# Nitrogen Regulatory Protein P-II 1: Recognition by a Helical Minibinder

The target is nitrogen regulatory protein P-II 1 from Bacillota.

Target sequence: MKKVEAIIRPEKLREVIEALRTINVTGFTVTQAQGRGQQKNTTGVYRGKSYTVNLHHKIKIEIVVSNHKVQETIQTLIRTAQTGEMGDGKIFVSTIEEMYNIRTGEPDETIDELM

Starting binder sequence: HHLTIEEMEAILFPEFKEIAKILSEEGDVAKAKAAFNSIYKEVAKQFNKDEMLDIFMTAFLNVTIMYINEGDFDTADKFHDFGMEQIIEKFGNQ

Here is the predicted structure of the unmutated complex.
């Protein structure tokens, strides 16, 4: 099992979640991630409208996937979240050494109950 | 009296949930926009535009994420789209 953590732009949230569901990745948790005290202008396009705002918010998506799904998950995140500009975010991949089901107290090999 | 940014974000969470319900249950975008504009006017009394952008984006994202994590993707989609439209309209340069 791998843990995939993605830091993405807030305006990409809808597209990313839809794409993950389309590839049958549904075991994810979404949280806000933001750095206060650094304010930078964000330039982008949303539904055909250009904008420039001082936006510093980010979204963190935590995903647990089987090893054979990792590369498809990574490529899906990149394709849907990238703009080509600085501040697009990062993807972190780590190995899950052990996973336990809190309800049963037993080691767990499935993600359908955890996420 | 003066509220902190964090206090205002906490006040806005239930208000934005009500807007999300208008969008999902009634489909009334004009009613949702009127509710947001009323909130915008009240927040503008105390906060500058940079602070308001921070406050509104945080509150929009908190409600959107709540619906995503609950598996209500239809409401999350509608509310996220509405929130981005309001951010661009009020704070974007078109």
């Amino acid at each position: 099992m791998k843990k995939v953590e993605a830091i993405i732009r807030p305006e990409k949230l809808r597209e990313v979640i839809e794409a993950l569901r389309t590839i049958n990745v549904t075991g994810f948790t979404v949280t806000q991630a933001q750095g206060r005290g650094q304010q930078k202008n964000t330039t982008g396009v949303y539904r055909g409208k250009s904008y420039t705002v001082n936006l510093h918010h980010k979204i963190k998506i935590e995903i647990v996937v089987s090893n054979h799904k990792v590369q498809e998950t990574i490529q899906t995140l990149i394709r849907t979240a990238q703009t080509g500009e600085m501040g697009d975010g990062k993807i972190f991949v780590s190995t899950i050494e052990e996973m336990y089901n809190i309800r049963t107290g037993e080691p767990d090999e499935t993600i359908d109950e955890l996420m | 009296h003066h509220l902190t940014i964090e206090e205002m974000e906490a006040i806005l969470f239930p208000e934005f949930k009500e807007i999300a319900k208008i969008l999902s249950e009634e489909g009334d975008v004009a009613k949702a926009k009127a509710a947001f504009n009323s909130i915008y006017k009240e927040v503008a009394k105390q906060f500058n535009k940079d602070e308001m952008l921070d406050i509104f984006m945080t509150a929009f994202l908190n409600v959107t994420i709540m619906y995503i994590n609950e598996g209500d993707f239809d409401t999350a989609d509608k509310f996220h789209d509405f929130g981005m439209e309001q951010i661009i309209e009020k704070f974007g340069n078109q």

Neither the structures nor the changes in binding described here have been tested at the bench; all of them are model-based predictions.

## Helices 3 and 4 over P10, I17 and Y46

Following L61->R together with F73->M, the binder–target complex was predicted to show severely impaired binding, so the template remained the starting design. In that template, L61 on binder helix 3 lay against target residues P10, Q32, H57 and I59, while F73 on helix 4 covered target I17 and R21. The model did not settle on a trustworthy placement for either new side chain, so no replacement contacts can be read. A likely reason is that arginine brought a positive charge to a largely nonpolar site, but the two mutations were not separated.

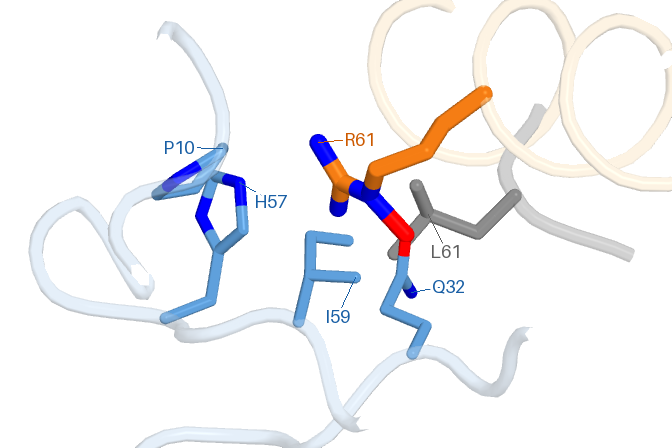
Close-up of L61->R in the binder, old side chain gray and new one orange, with target residues P10, Q32, H57 and I59 in blue. Here and below, any dashes link polar atoms that lie close in one sampled model; the text follows the consensus of the predictions, so the two can differ.

I88->L in the binder was expected to lower affinity for the target, and the template was kept. I88 sits late in helix 4, where it packed against target Y46 and Y51. L88 held no lasting contact with the target. Contacts elsewhere also went: the hydrogen bond from binder D54 to target H57, and the packing of binder M57 on P10 and of H80 on Y46. Leucine is as large and as nonpolar as isoleucine, so the difference probably lies in the shape of the side chain.

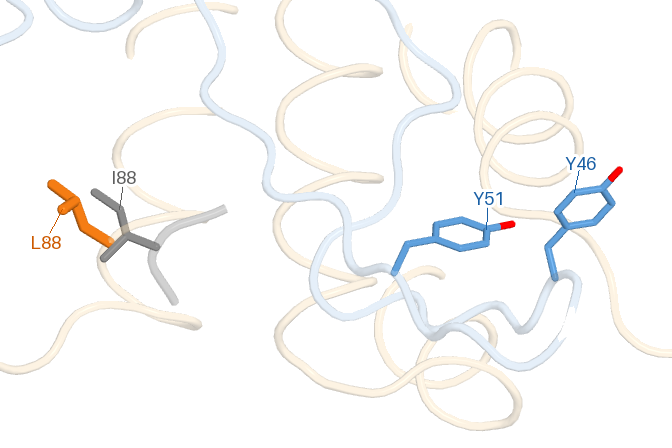
Close-up of I88->L in the binder, with target residues Y46 and Y51.

If D77->Q and I88->F were introduced together, the predicted verdict for binding was impairment; neither mutation was retained. On helix 4, Q77 still packed on target R14, as D77 had. F88 kept Y46 and Y51 and added target V53. Yet binder H80 lost its packing on Y46, and binder D81 lost both its hydrogen bond to Y46 and its packing on R47. The larger ring may have gained its own contacts at the expense of its neighbors', though the pairing leaves the share of each mutation unknown.

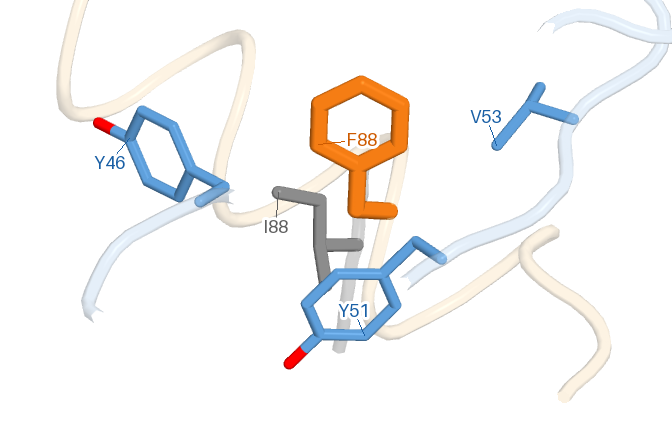
Close-up of I88->F in the binder, with target residues Y46, Y51 and V53.

With D54->W and F73->S in place, binding to the target was predicted to be weaker than for the template, which stayed unchanged. D54, on helix 3, had formed a salt bridge with target R36 and a hydrogen bond to H57. W54 packed on target Q34, H56 and H57 instead, without the salt bridge. On helix 4, S73 held none of the contact that F73 had made with I17 and R21. Lost charge pairing at 54 and lost nonpolar surface at 73 could each have contributed; this candidate cannot tell them apart.

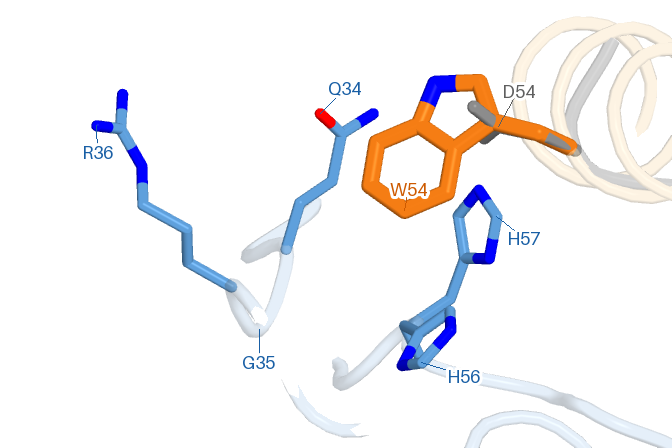
Close-up of D54->W in the binder, with target residues Q34, G35, R36, H56 and H57.

Following N62->D together with M84->F, the complex was predicted to show improved binding, and both mutations were carried forward into a new template. On helix 3, D62 preserved the hydrogen bond that N62 had made to target Q32. On helix 4, M84 had touched target E11 and Y46; F84 reached P10, E11, Y46 and Y51. Binder E85 also gained a salt bridge with target R47, while M57 lost its packing on P10. The broader aromatic surface at 84 is a plausible source of the gain, but the pair was not split here.

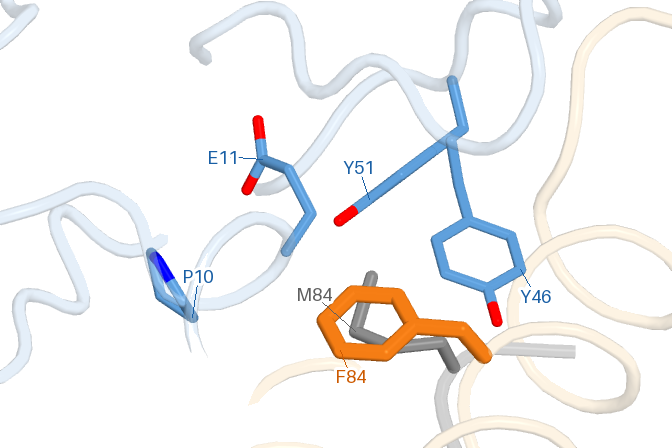
Close-up of M84->F in the binder, with target residues P10, E11, Y46 and Y51.

## Helix 3 along H57, N54 and L13

T58->L in the binder was expected to lower affinity for the target, so the template kept its threonine. T58 had made two different hydrogen bonds: one from its backbone to target Q32 and one from its side chain to target H57. L58 kept the first but could only pack against H57, because leucine's side chain cannot form hydrogen bonds. That lost bond is the simplest explanation for the decline, although binder L61 also lost its contact with H57 and E85 its salt bridge with R47.

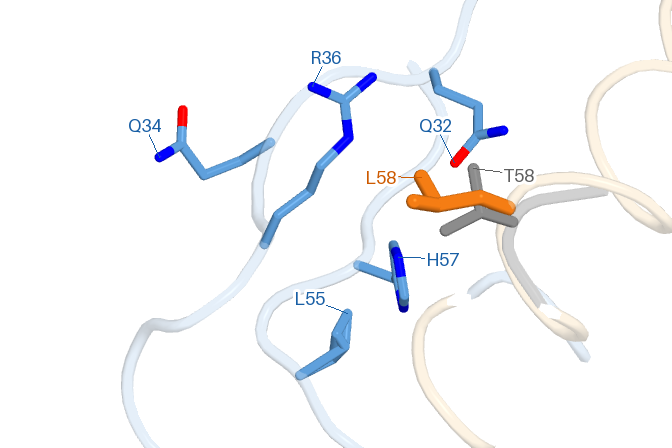
Close-up of T58->L in the binder, with target residues Q32, Q34, R36, L55 and H57.

If D50->Y was introduced, the predicted verdict for binding was no change, and the mutation was not adopted. Residue 50, on helix 3, had no stable contact with the target either as aspartate or as tyrosine, which fits the neutral result. The model did lose the E85–R47 salt bridge and the packing of binder I88 on target Y46. Since binding was predicted to hold anyway, the loss of those two contacts is weak evidence of harm when it appears in other candidates.

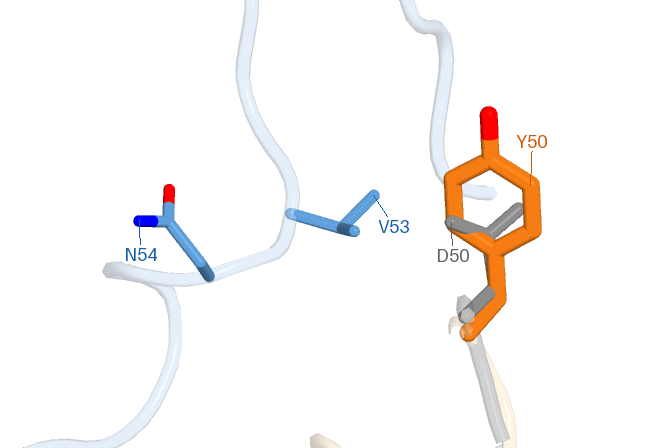
Close-up of D50->Y in the binder, with target residues V53 and N54.

With I68->L in place, binding was predicted to be weaker than for the template, and isoleucine stayed. In the template, I68 on helix 3 packed on target L13, I17 and V30. L68 kept the first two and lost V30. The two side chains are equal in size and differ only in where they branch, so the inference is that isoleucine's shape fits this nonpolar patch better.

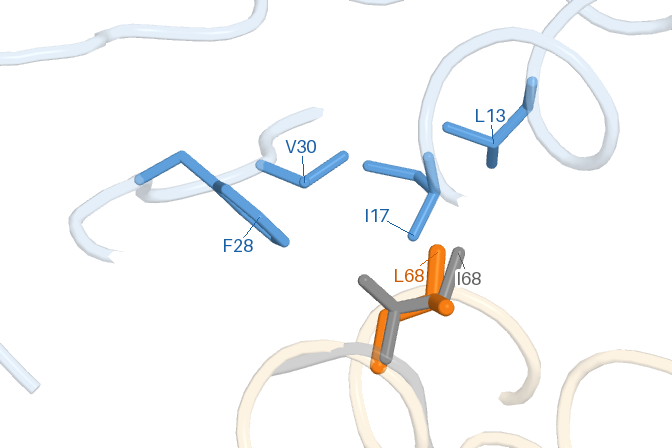
Close-up of I68->L in the binder, with target residues L13, I17, F28 and V30.

## The P10–Y46 surface and the V30 strand

Following D54->I together with F84->M, the complex was predicted to show severely impaired binding; the template was unchanged. By this stage D54 made only slight contact with target H57, and I54 did little more, grazing R36 and H57. The clearer change was on helix 4, where F84 had covered P10, E11, Y46 and Y51 but M84 packed on Y46 alone. Binder L53, H80 and E85 also lost contacts, with target V53, R14 and R47 respectively. Reduced aromatic surface at 84 probably mattered, but the loss of a negative charge at 54 cannot be excluded.

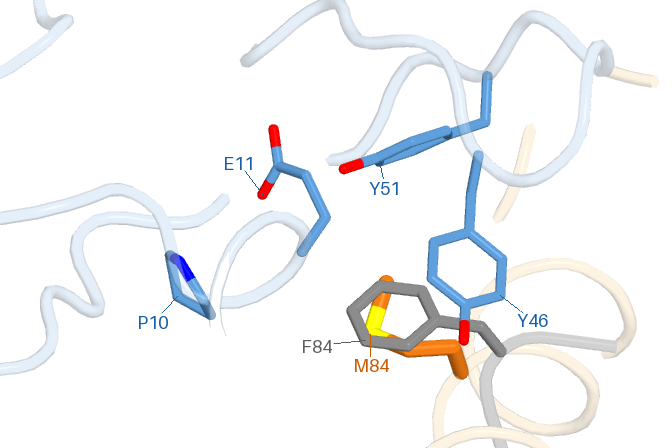
Close-up of F84->M in the binder, with target residues P10, E11, Y46 and Y51.

N69->Y in the binder was expected to lower affinity for the target, so asparagine was kept. N69, on helix 3, packed on target V30 and its side chain formed a hydrogen bond to that residue's backbone. Y69 kept both and added packing on target T29 and M115. Meanwhile binder I65 lost its contacts with T31 and Q32, and F73 lost F28. The bulkier tyrosine may have disturbed these neighbors, so that its own new contacts did not pay for theirs.

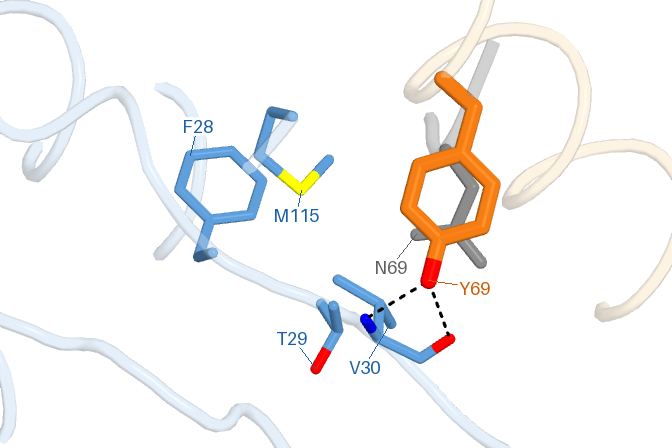
Close-up of N69->Y in the binder, with target residues F28, T29, V30 and M115.

If L61->Q was introduced, the predicted verdict for binding was impairment, and leucine was retained. Q61 still packed on target P10, Q32 and I59 but no longer on H57. Elsewhere, binder D54 gained packing on H57, while I88 exchanged Y46 for K49 and E85 lost its salt bridge with R47. The likely cause is polarity: glutamine places a polar group where leucine had offered only nonpolar surface. This single mutation shows that position 61 is sensitive even without an added charge.

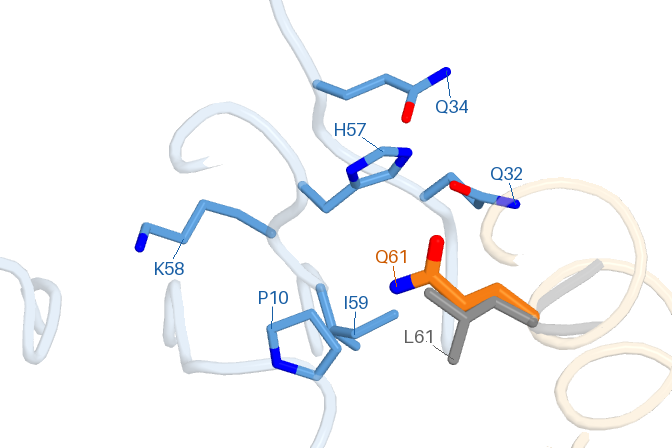
Close-up of L61->Q in the binder, with target residues P10, Q32, Q34, H57, K58 and I59.

With F84->I in place, binding was predicted to be weaker than for the template, which kept phenylalanine. I84 still packed on target E11 and Y46 but lost P10 and Y51. Isoleucine is nonpolar too, so the inference is that the size and flat aromatic face of phenylalanine matter here. Because nothing else was changed, this candidate ties the preference for phenylalanine over isoleucine to position 84 itself.

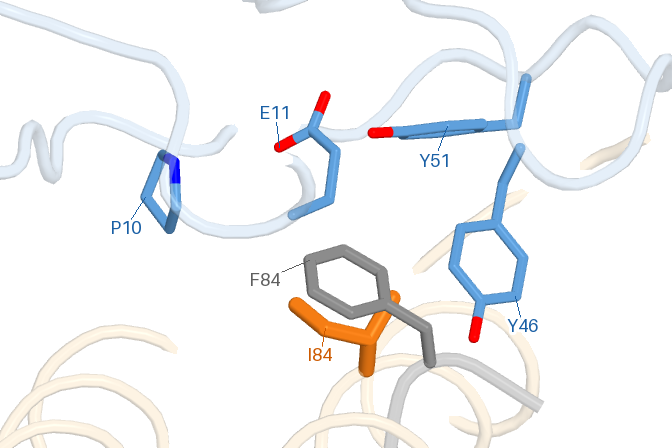
Close-up of F84->I in the binder, with target residues P10, E11, Y46 and Y51.

## Helix 4 beside R14, and its neighbor I65

Following I87->K, the complex was predicted to show severely impaired binding, and the mutation was rejected. I87, on helix 4, had no steady contact with the target, and the model gave no reliable placement for K87. The contacts therefore do not explain the size of the loss. One possibility is that I87 supports the binder's own packing, which a charged lysine would disturb.

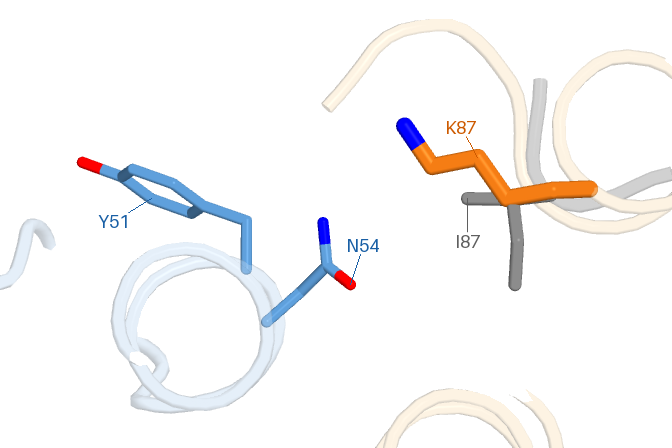
Close-up of I87->K in the binder, with target residues Y51 and N54.

I65->S combined with E85->D in the binder was expected to lower affinity for the target, so neither was kept. I65, on helix 3, had packed on target V30, T31 and Q32; S65 reached only V30. On helix 4, D85 maintained the salt bridge that E85 had made with target R47. The visible loss thus lies at 65, where serine is smaller and more polar than isoleucine, but the two mutations were never tried separately.

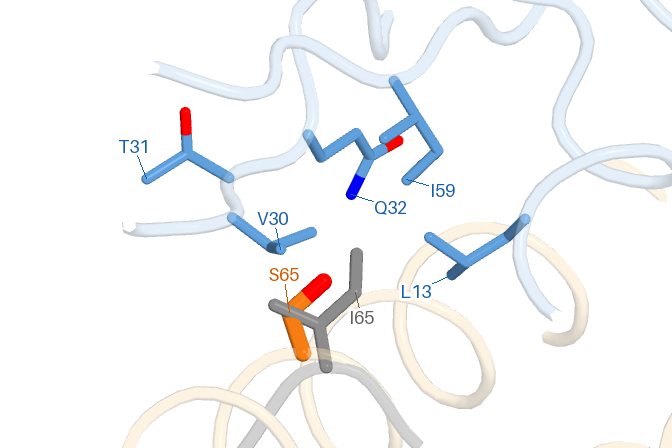
Close-up of I65->S in the binder, with target residues L13, V30, T31, Q32 and I59.

If D77->F was introduced, the predicted verdict for binding was improvement, and F77 entered the template. D77 had packed on target R14 and formed a salt bridge with it. F77 gave up the salt bridge, kept the packing on R14 and extended to I17 and E18. The probable reason is that a large nonpolar ring gains more beside I17 than the single charge pair had supplied.

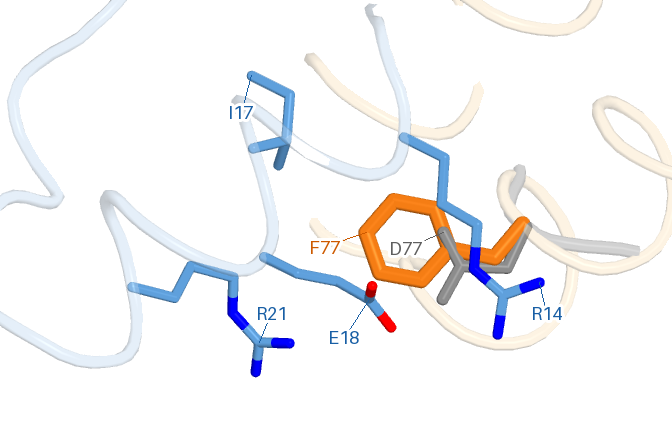
Close-up of D77->F in the binder, with target residues R14, I17, E18 and R21.

## Helix 1 at R36, helix 4 at L13, helix 3 at N54

With I5->V in place, binding was predicted to be about the same as for the template, which kept isoleucine. I5, on helix 1, only grazed target R36, whereas V5 packed on it. Binder H80 lost its packing on target L13. Valine is a slightly smaller nonpolar side chain, so a near-neutral result at this marginal contact is unsurprising.

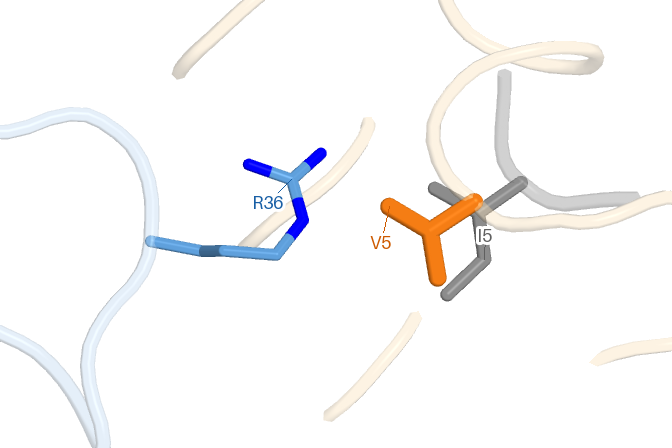
Close-up of I5->V in the binder, with target residue R36.

Following H80->Y, the complex was predicted to show improved binding, and Y80 was carried forward. On helix 4, the H80 side chain had formed a hydrogen bond to the backbone of target P10 while packing on E11, L13 and R14. Y80 kept that packing and formed hydrogen bonds to the backbone of P10, E11 and L13. Tyrosine joins an aromatic ring to a polar hydroxyl, which probably suits a site offering both nonpolar surface and exposed backbone.

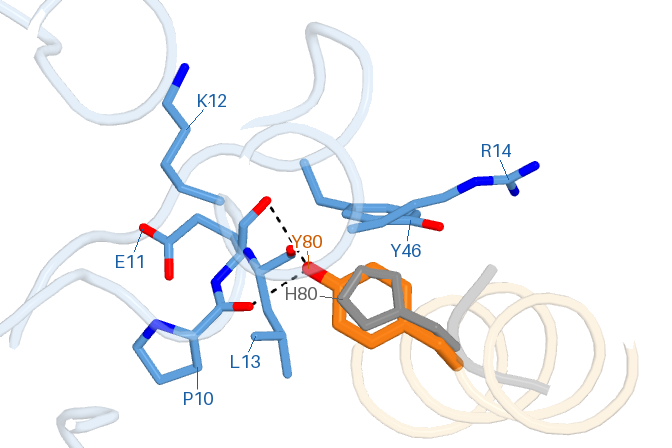
Close-up of H80->Y in the binder, with target residues P10, E11, K12, L13, R14 and Y46.

L53->F in the binder was expected to leave affinity for the target intact, and leucine was retained. L53, on helix 3, packed on target N54 and L55. F53 made only light contact with T52, N54 and H57, and binder M57 lost its packing on L55. The extra size of phenylalanine evidently found no firm new partner, yet the predicted cost was negligible.

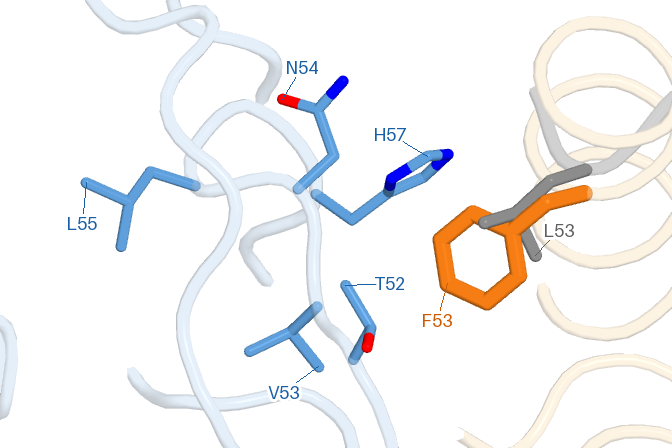
Close-up of L53->F in the binder, with target residues T52, V53, N54, L55 and H57.

The final template carried N62->D, M84->F, D77->F and H80->Y, and its predicted binding was far better than that of the starting design.

Final binder sequence: HHLTIEEMEAILFPEFKEIAKILSEEGDVAKAKAAFNSIYKEVAKQFNKDEMLDIFMTAFLDVTIMYINEGDFDTAFKFYDFGFEQIIEKFGNQ

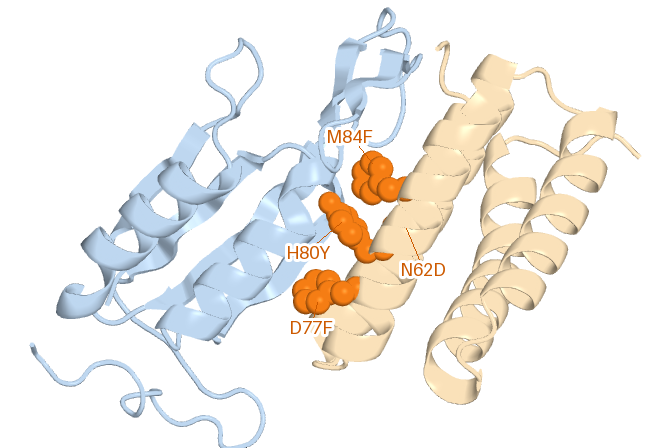
The whole final complex, with the target in pale blue, the binder in pale orange and the side chains that differ from the start shown as orange spheres.

## What this target wants from a binder

The predictions favor two neighboring helices that present a mostly nonpolar surface edged with selected polar groups. On helix 4, position 77 favors phenylalanine over aspartate beside R14, I17 and E18, and position 80 favors tyrosine over histidine, for packing plus hydrogen bonds to the target backbone. Position 84 favors phenylalanine over isoleucine against P10, E11 and Y46; methionine also looked poorer, but only in paired changes. Position 88 favors isoleucine over leucine near Y46 and Y51, while phenylalanine there was never judged alone. F73 appears worth keeping against I17 and R21, though both of its replacements came with a second mutation.

On helix 3, leucine at 61 and isoleucine at 68 are favored, and nonpolar bulk at 65 probably is too. T58 and N69 seem to earn their places through hydrogen bonds without excess bulk. An acidic residue at 54 is a reasonable choice near R36, but its replacements were tested only in pairs. Aspartate at 62 preserves the hydrogen bond to Q32, with its own contribution unresolved.

The predictions advise against polar or charged side chains at 61 and against lysine at 87, even though 87 does not touch the target steadily. They also caution against counting contacts: Y69 gained some and was still predicted to bind less well. Positions 5, 50 and 53 tolerated the single substitutions tried, so they appear less decisive than the central surfaces of helices 3 and 4.